# Mutating a helical minibinder against a Bacillales hemerythrin-like protein

The target was a hemerythrin-like domain-containing protein from Bacillales.

Target sequence: MEGCMSSMMGNGPIILSKGLKQLKEEHPPLLAMLEEVLYITIKMEESPDRALFEKLTEQVQNFCSMLDPHSEREEGVLFRMMEQYLGKGTGPIAVMEYEHDQAKSCIKAFLRAAEGIEHLSEKEMAEHSGLIKKAYYTLTQHFSKEENVLFPMAENLLNEHEKDELYIKIQQI

Starting binder sequence: MSRRRSERERALRQLERYMLQLKVLRKLMRQGGDDPEVKAIFEEFAAEVAKGIREIRERLRRIR

This is the structural model for those sequences.
């Protein structure tokens, strides 16, 4: 009984420091935008249409404007700080960076195809929209891994000075 | 002057970092509930760390 009570008193749920809390709180707006783009992608699969493809393109561009600074806060600040403890190109950070690269690559390929819309058939528009569906699943799973494991891991690894530094530096992005 | 000792020191330090990763992952897994999705994430990260450990141990065997 004392072991359970000690766990409740000393080792309760992880409370994220301000910087990690901010990164976690940036996910719900991004997820909401991802749901909107998934909806359009599904409609494109059912009934390909140029106007719908143009709408998807606009929504993907809006999403990138919010995703890019969030991703930079993670890659440029958080992951670099965690590497002091975990080493470069290893374990959880390697998984996270691969997922960022995979999602960004899909989005970039889609946007490049959209630049040439005048040369795309409706079938090709639907095929390229599949890239956004891939990005959706990659990013939703990625956010889940961060919230459930990576951010708590960072909270355990970083000292109080580093937690303050994280918060300060992500404000500059 | 080639410094195999320096390569060994870097490898041992990285092994220490992998052991730290496992220690933190195990602590977090004990604090987490029985959510299968969360458990699968811990297992994925632990498997990646274990792969790193195997690679480092193989590298250490090659360094004299």
């Amino acid at each position: 009984m004392e072991g359970c009570m000690s766990s409740m008193m000393g080792n309760g749920p992880i409370i994220l420091s301000k910087g990690l809390k901010q990164l976690k709180e940036e996910h719900p707006p991004l997820l909401a935008m991802l749901e909107e783009v998934l909806y359009i992608t599904i409609k494109m699969e059912e009934s390909p249409d140029r106007a719908l493809f143009e709408k998807l393109t606009e929504q993907v561009q809006n999403f990138c404007s919010m995703l890019d600074p969030h991703s930079e806060r993670e890659e440029g600040v958080l992951f670099r700080m965690m590497e002091q403890y975990l080493g470069k190109g290893t374990g959880p950070i390697a998984v996270m960076e691969y997922e960022h690269d995979q999602a960004k690559s899909c989005i970039k390929a889609f946007l490049r195809a959209a630049e040439g819309i005048e040369h795309l058939s409706e079938k090709e528009m639907a095929e390229h929209s599949g890239l956004i569906k891939k990005a959706y699943y990659t990013l939703t799973q990625h956010f889940s891994k961060e919230e459930n494991v990576l951010f708590p891991m960072a909270e355990n690894l970083l000292n109080e000075h580093e937690k303050d530094e994280l918060y300060i530096k992500i404000q500059q992005i | 002057m080639s410094r195999r000792r320096s390569e060994r020191e870097r490898a041992l330090r990285q092994l220490e970092r992998y052991m730290l990763q496992l220690k933190v992952l195990r602590k977090l897994m004990r604090q987490g509930g029985d959510d299968p999705e969360v458990k699968a994430i811990f297992e994925e990260f632990a498997a990646e760390v274990a792969k790193g450990i195997r690679e480092i141990r193989e590298r250490l065997r090659r360094i004299r």

All structures and effects on binding were computational predictions, not measurements.

## Both helices along the target surface

Variant 1 introduced Q14Y, Y18M and I41V, and predicted binding was greatly reduced. Binder Gln14 had hydrogen-bonded to the backbone of target Leu86, whereas tyrosine only rested against target Gly87. Binder Met18 made little contact, and Val41 kept isoleucine's partners, target Lys145 and Val149. The lost hydrogen bond may have contributed, but no mutation was tested alone.

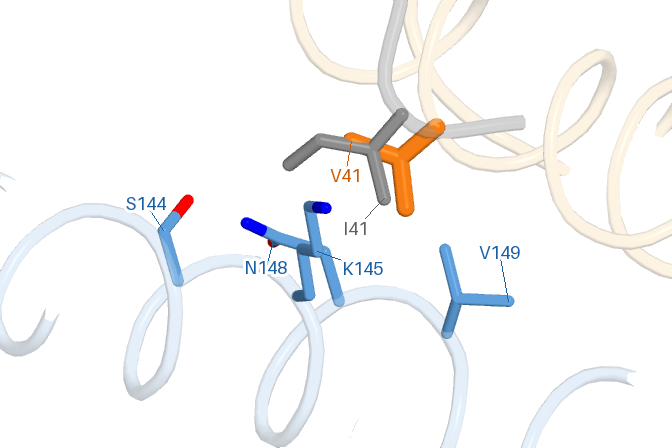
I41V beside target Lys145 and Val149, with the old side chain gray, the new one orange and target residues blue. The close-ups each come from a single predicted structure, whose polar contacts are dashed; a bond that most other predictions lack is treated as absent in the text.

Variant 2, also made from the starting design, combined Y18M, L28Y and E48V and ranked far worse. Binder Leu28 had lain against target Ile14, Pro152 and Met153; the larger tyrosine met target Met5, Met8 and Met9 instead. Binder Met18 reached target Leu86 and Val48 added target Pro92, but the binder moved and its Gln21 lost a hydrogen bond. The new nonpolar contacts apparently did not make up for the old arrangement.

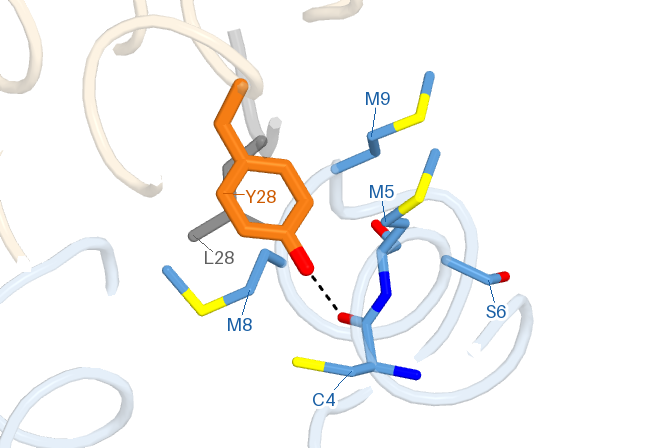
L28Y near target Met5, Met8 and Met9, with the old binder overlaid on the new pose.

Variant 3 carried Q21T, Q31A and E48S, which improved predicted binding. On helix 1, binder Thr21 gave up glutamine's hydrogen bond but packed against target Leu86 and Pro92, while Ala31 met target Met5. On helix 2, where glutamate had only packed, binder Ser48 hydrogen-bonded to target Thr90 and Gly91. Binder Tyr18 also gained hydrogen bonds to target Lys88 and Thr90, so shorter side chains may have let this loop sit closer. This variant became the parent, the design on which further mutations were made.

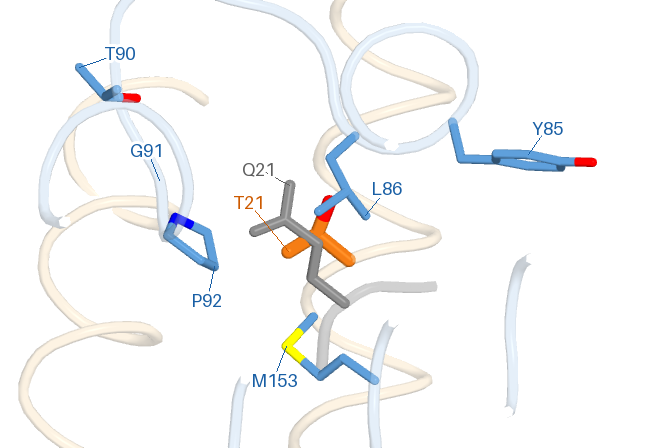
Q21T among target Leu86, Pro92 and Met153.

## Around the target's Gly87–Gly91 loop

With R17Y, K51H and G52Y, variant 4 ranked far below the parent. It could not be placed reliably on the target, leaving its contacts unknown. Binder Arg17 had hydrogen-bonded to the backbone of target Gln84, and the backbone of binder Gly52 to target Thr90. A ring in place of glycine could have crowded that close approach.

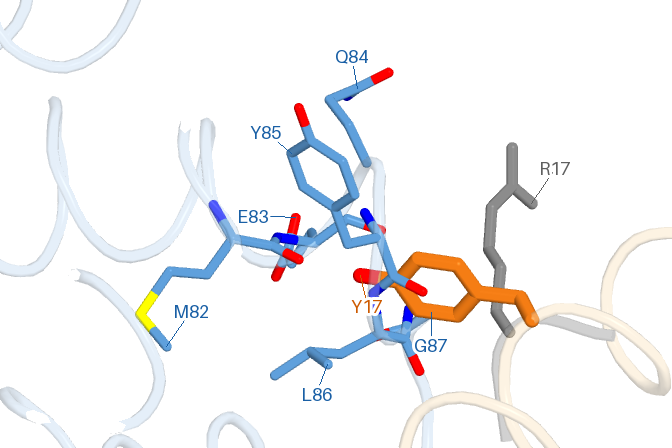
R17Y near target Gln84, Tyr85 and Leu86, overlaid on the earlier design's pose.

T21V, L28N and V49I, in variant 5, were predicted to diminish binding sharply. The binder shifted, with its Val21 against target Tyr85, Leu86 and Leu157 and its Ile49 against target Leu86 and Pro92. Binder Asn28 hydrogen-bonded to target Asn156 but gave up leucine's packing on target Met5, Pro152 and Met153, plausibly a poor trade on a nonpolar patch.

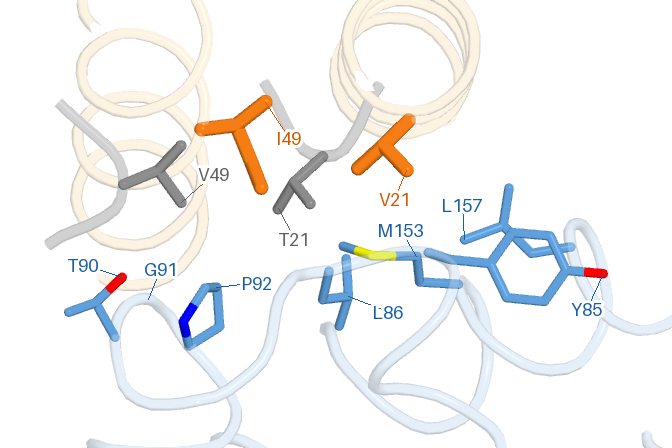
T21V and V49I with target Tyr85, Leu86, Pro92 and Leu157.

Variant 6 brought L20Q, I41R and S48Y, and predicted binding fell steeply. No dependable binding arrangement emerged. Arginine at binder position 41 would have put a positive charge beside target Lys145, and tyrosine may not have fitted where binder Ser48 approached target Gly91. Binder Leu20, which had touched target Tyr85, also became polar.

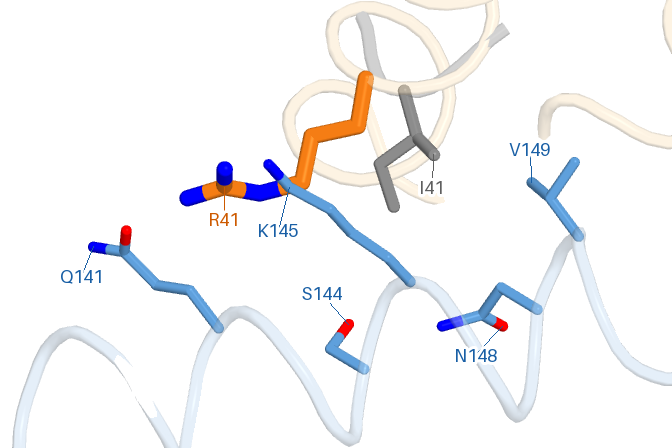
I41R near target Lys145 and Val149, overlaid on the earlier design's pose.

In variant 7, R17L, A31K and G52Q left predicted binding essentially unchanged. Binder Leu17 stayed against target Gln84 and Tyr85 without arginine's hydrogen bond, while Lys31 and Gln52 only grazed the target. As the pose moved, binder Tyr18 lost hydrogen bonds to the loop and Thr21 gained one to the backbone of target Tyr85, perhaps in compensation. The parent was kept.

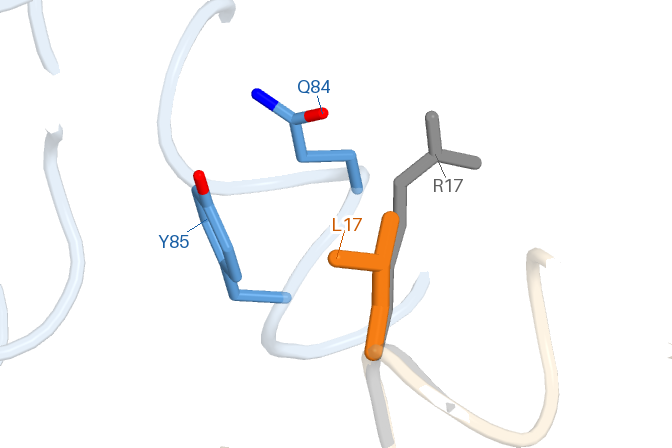
R17L beside target Gln84 and Tyr85, with the old binder overlaid on the new pose.

Variant 8, with G33A, F42N and E55G, ranked worse. Binder Asn42 still touched target Val149 but offered it less nonpolar surface than phenylalanine had. Binder Ala33 and Gly55 made no lasting contact, although glycine could have loosened helix 2, and the pose shifted.

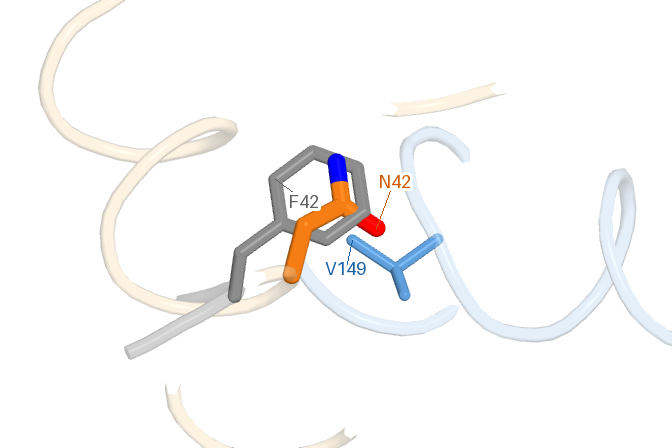
F42N next to target Val149.

Y18R, M19Q and I41T, in variant 9, were predicted to boost binding. Binder Arg18 hydrogen-bonded to the backbone of target Gln84, replacing tyrosine's bonds to target Lys88 and Thr90. Arginine suits the exposed carbonyls at a helix end, which may have favored the new pose, in which binder Thr21 also bonded to the backbone of target Tyr85. Binder Thr41 retained the packing on target Lys145 and Val149, and position 19 stayed off the interface. All three mutations passed into the new parent.

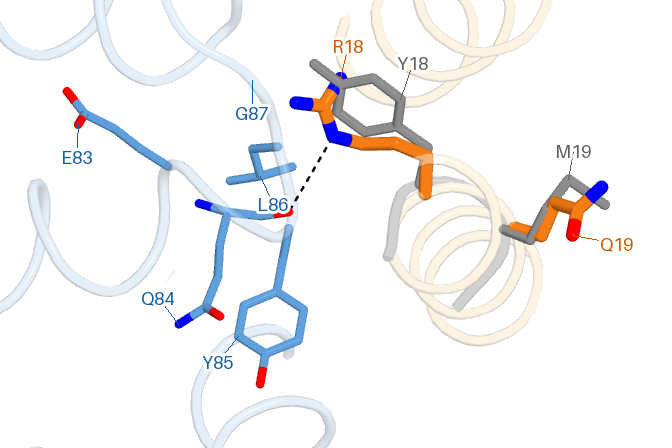
Y18R and M19Q with target Gln84 and Tyr85, the old binder overlaid on the new pose.

## The patch around target Pro152 and Met153

Variant 10 contained L28F, D34N and E44Q and ranked about level with the parent. Binder Phe28 kept leucine's contacts with target Pro152 and Met153 and added Met9, Ile14 and Asn156, while binder positions 34 and 44 remained out of steady contact. The broader packing brought no evident gain, and the mutations were not retained.

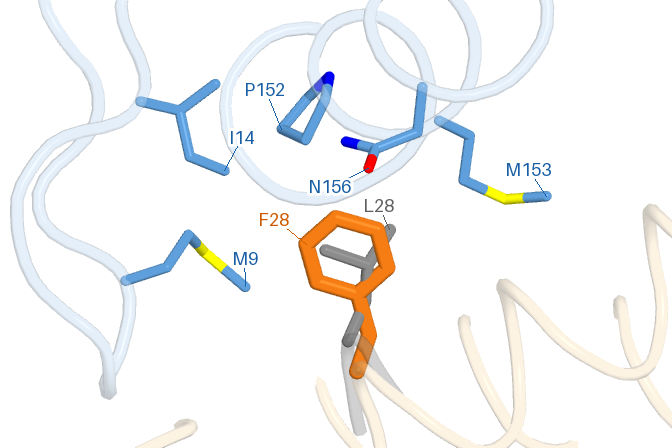
L28F among target Met9, Ile14, Pro152, Met153 and Asn156.

For variant 11, with R18L, L28W and V49M, predicted binding was much reduced. Binder Trp28 reached the same target residues as phenylalanine had, and Met49 reached target Met153. However, binder Leu18 could not replace arginine's hydrogen bond, and in the shifted pose Thr21 lost its bond to target Tyr85. Those polar losses may have outweighed the extra packing.

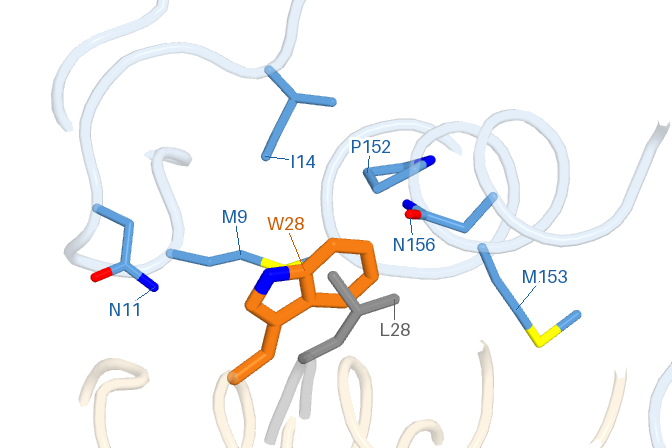
L28W among target Met9, Ile14, Pro152, Met153 and Asn156.

Variant 12 combined V24I, L28F and G32A and ranked worse. Binder Ile24 added target Met153 to valine's contacts and Phe28 again spread across the patch, but binder Phe45 lost touch with that methionine. Since L28F had been tolerated in variant 10, crowding from Ile24 or the loss of a flexible loop glycine seemed likelier causes.

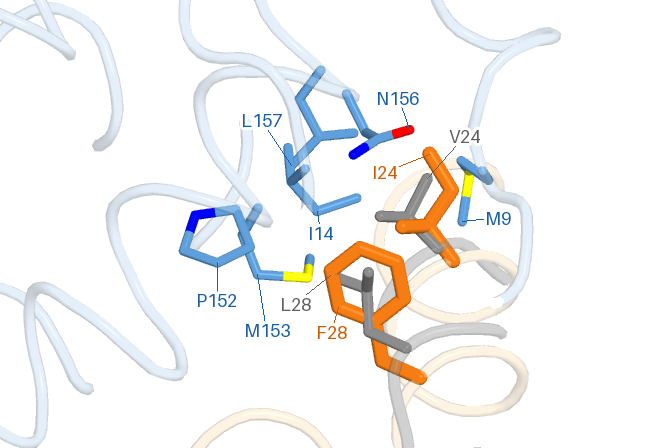
L28F and V24I with target Pro152, Met153, Asn156 and Leu157.

## The surface from target Tyr85 across to Val149

V24Y, K27S and F45Y gave variant 13 greatly reduced predicted binding. Its position on the target was uncertain. Binder Phe45 had sat among target Leu86, Pro92, Val149 and Met153, where burying a hydroxyl could be costly. Tyrosine may also have been too large for binder Val24's place against target Asn156 and Leu157.

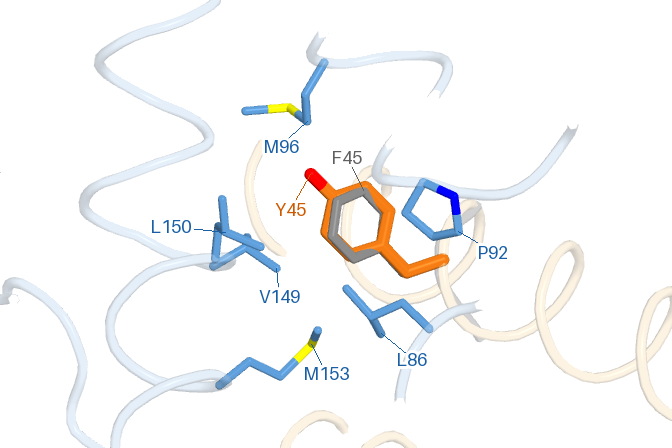
F45Y with target Leu86, Pro92, Val149 and Met153.

Variant 14, carrying L25F, V38L and S48E, ranked far worse. Binder Phe25 added target Leu86 and stayed on Met153, which binder Phe45 no longer touched. Binder Leu38 remained on target Asn148, while Glu48 met target Gly91 where serine had met Pro92. These modest changes did not clearly explain so large a drop, though bulk or charge beside the loop may have mattered.

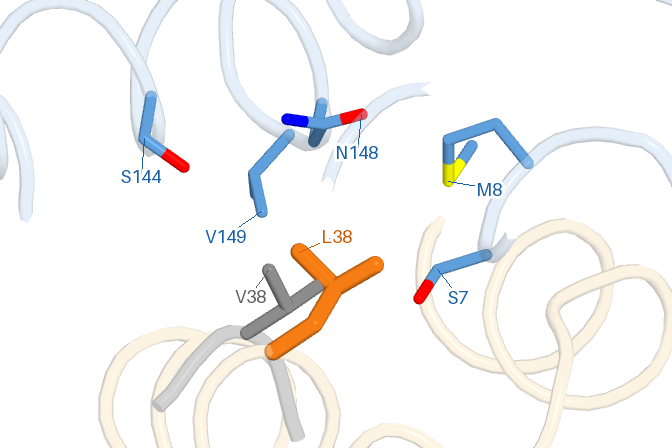
V38L beside target Ser144, Asn148 and Val149.

In variant 15, R17K, L28Q and F45Q were predicted to diminish binding severely. No reliable complex was obtained. Binder Leu28 and Phe45 had both covered target Met153 and nearby nonpolar residues, so making them polar probably mattered more than the conservative change at binder position 17.

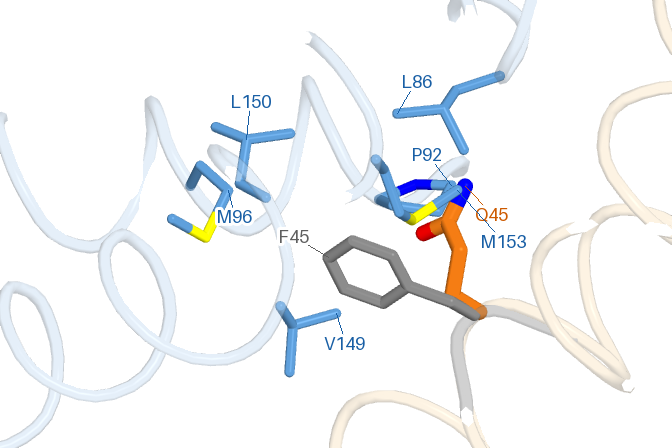
F45Q near target Leu86, Pro92, Val149 and Met153, overlaid on the earlier design's pose.

Variant 16 introduced R17Q, K27E and E37G, and predicted binding was reduced. Binder Gln17 hydrogen-bonded to the backbone of target Tyr85, where arginine had packed, while Glu27 and Gly37 lost their predecessors' faint contacts. The pose shifted, and binder Arg18 gained bonds to target Lys88 and Thr90. These apparently did not offset the separation of binder Thr21 from target Tyr85 and of binder Leu20 from target Leu157.

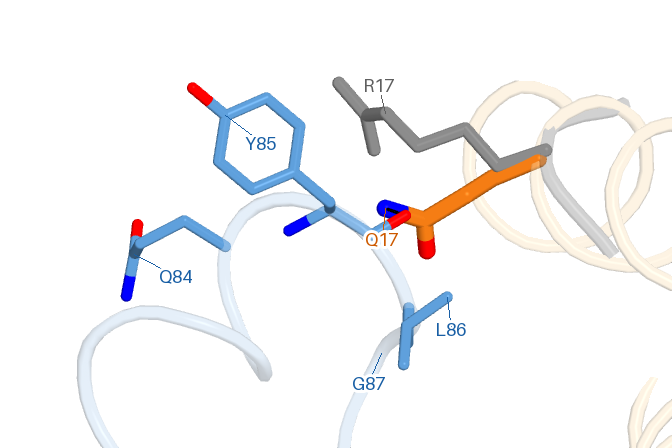
R17Q near target Gln84 and Tyr85, with the old binder overlaid on the new pose.

## The whole interface

The best design was variant 9, which carried Y18R, M19Q, Q21T, Q31A, I41T and E48S. It ranked far better than the start, and its interface was predicted with confidence.

Final binder sequence: MSRRRSERERALRQLERRQLTLKVLRKLMRAGGDDPEVKATFEEFAASVAKGIREIRERLRRIR

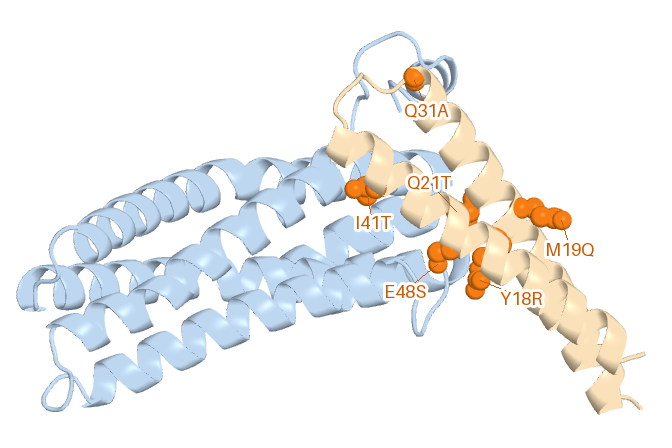
The final complex, with the target pale blue, the binder pale orange and side chains that differ from the start as orange spheres.

Because mutations came in groups, the preferences at single positions remained inferences. The predictions favored a nonpolar center, with binder Phe45 among target Leu86, Pro92, Val149 and Met153, and binder Phe42 on target Val149. Beside it, binder Leu20, Val24, Leu25 and Leu28 covered the target's Pro152–Leu157 surface, with phenylalanine tolerated at position 28.

Around that center, the predictions favored hydrogen-bond donors, binder Arg18 and Thr21, for the backbone of target Gln84 and Tyr85. They also favored a small binder residue, Ser48, beside target Pro92, and a compact, uncharged one, Thr41, beside target Lys145. The changes to avoid, as predicted, were polar replacements at binder positions 28, 42 and 45, larger side chains at 24, 25 and 48, and extra packing gained at the expense of the hydrogen bonds from Arg18 and Thr21.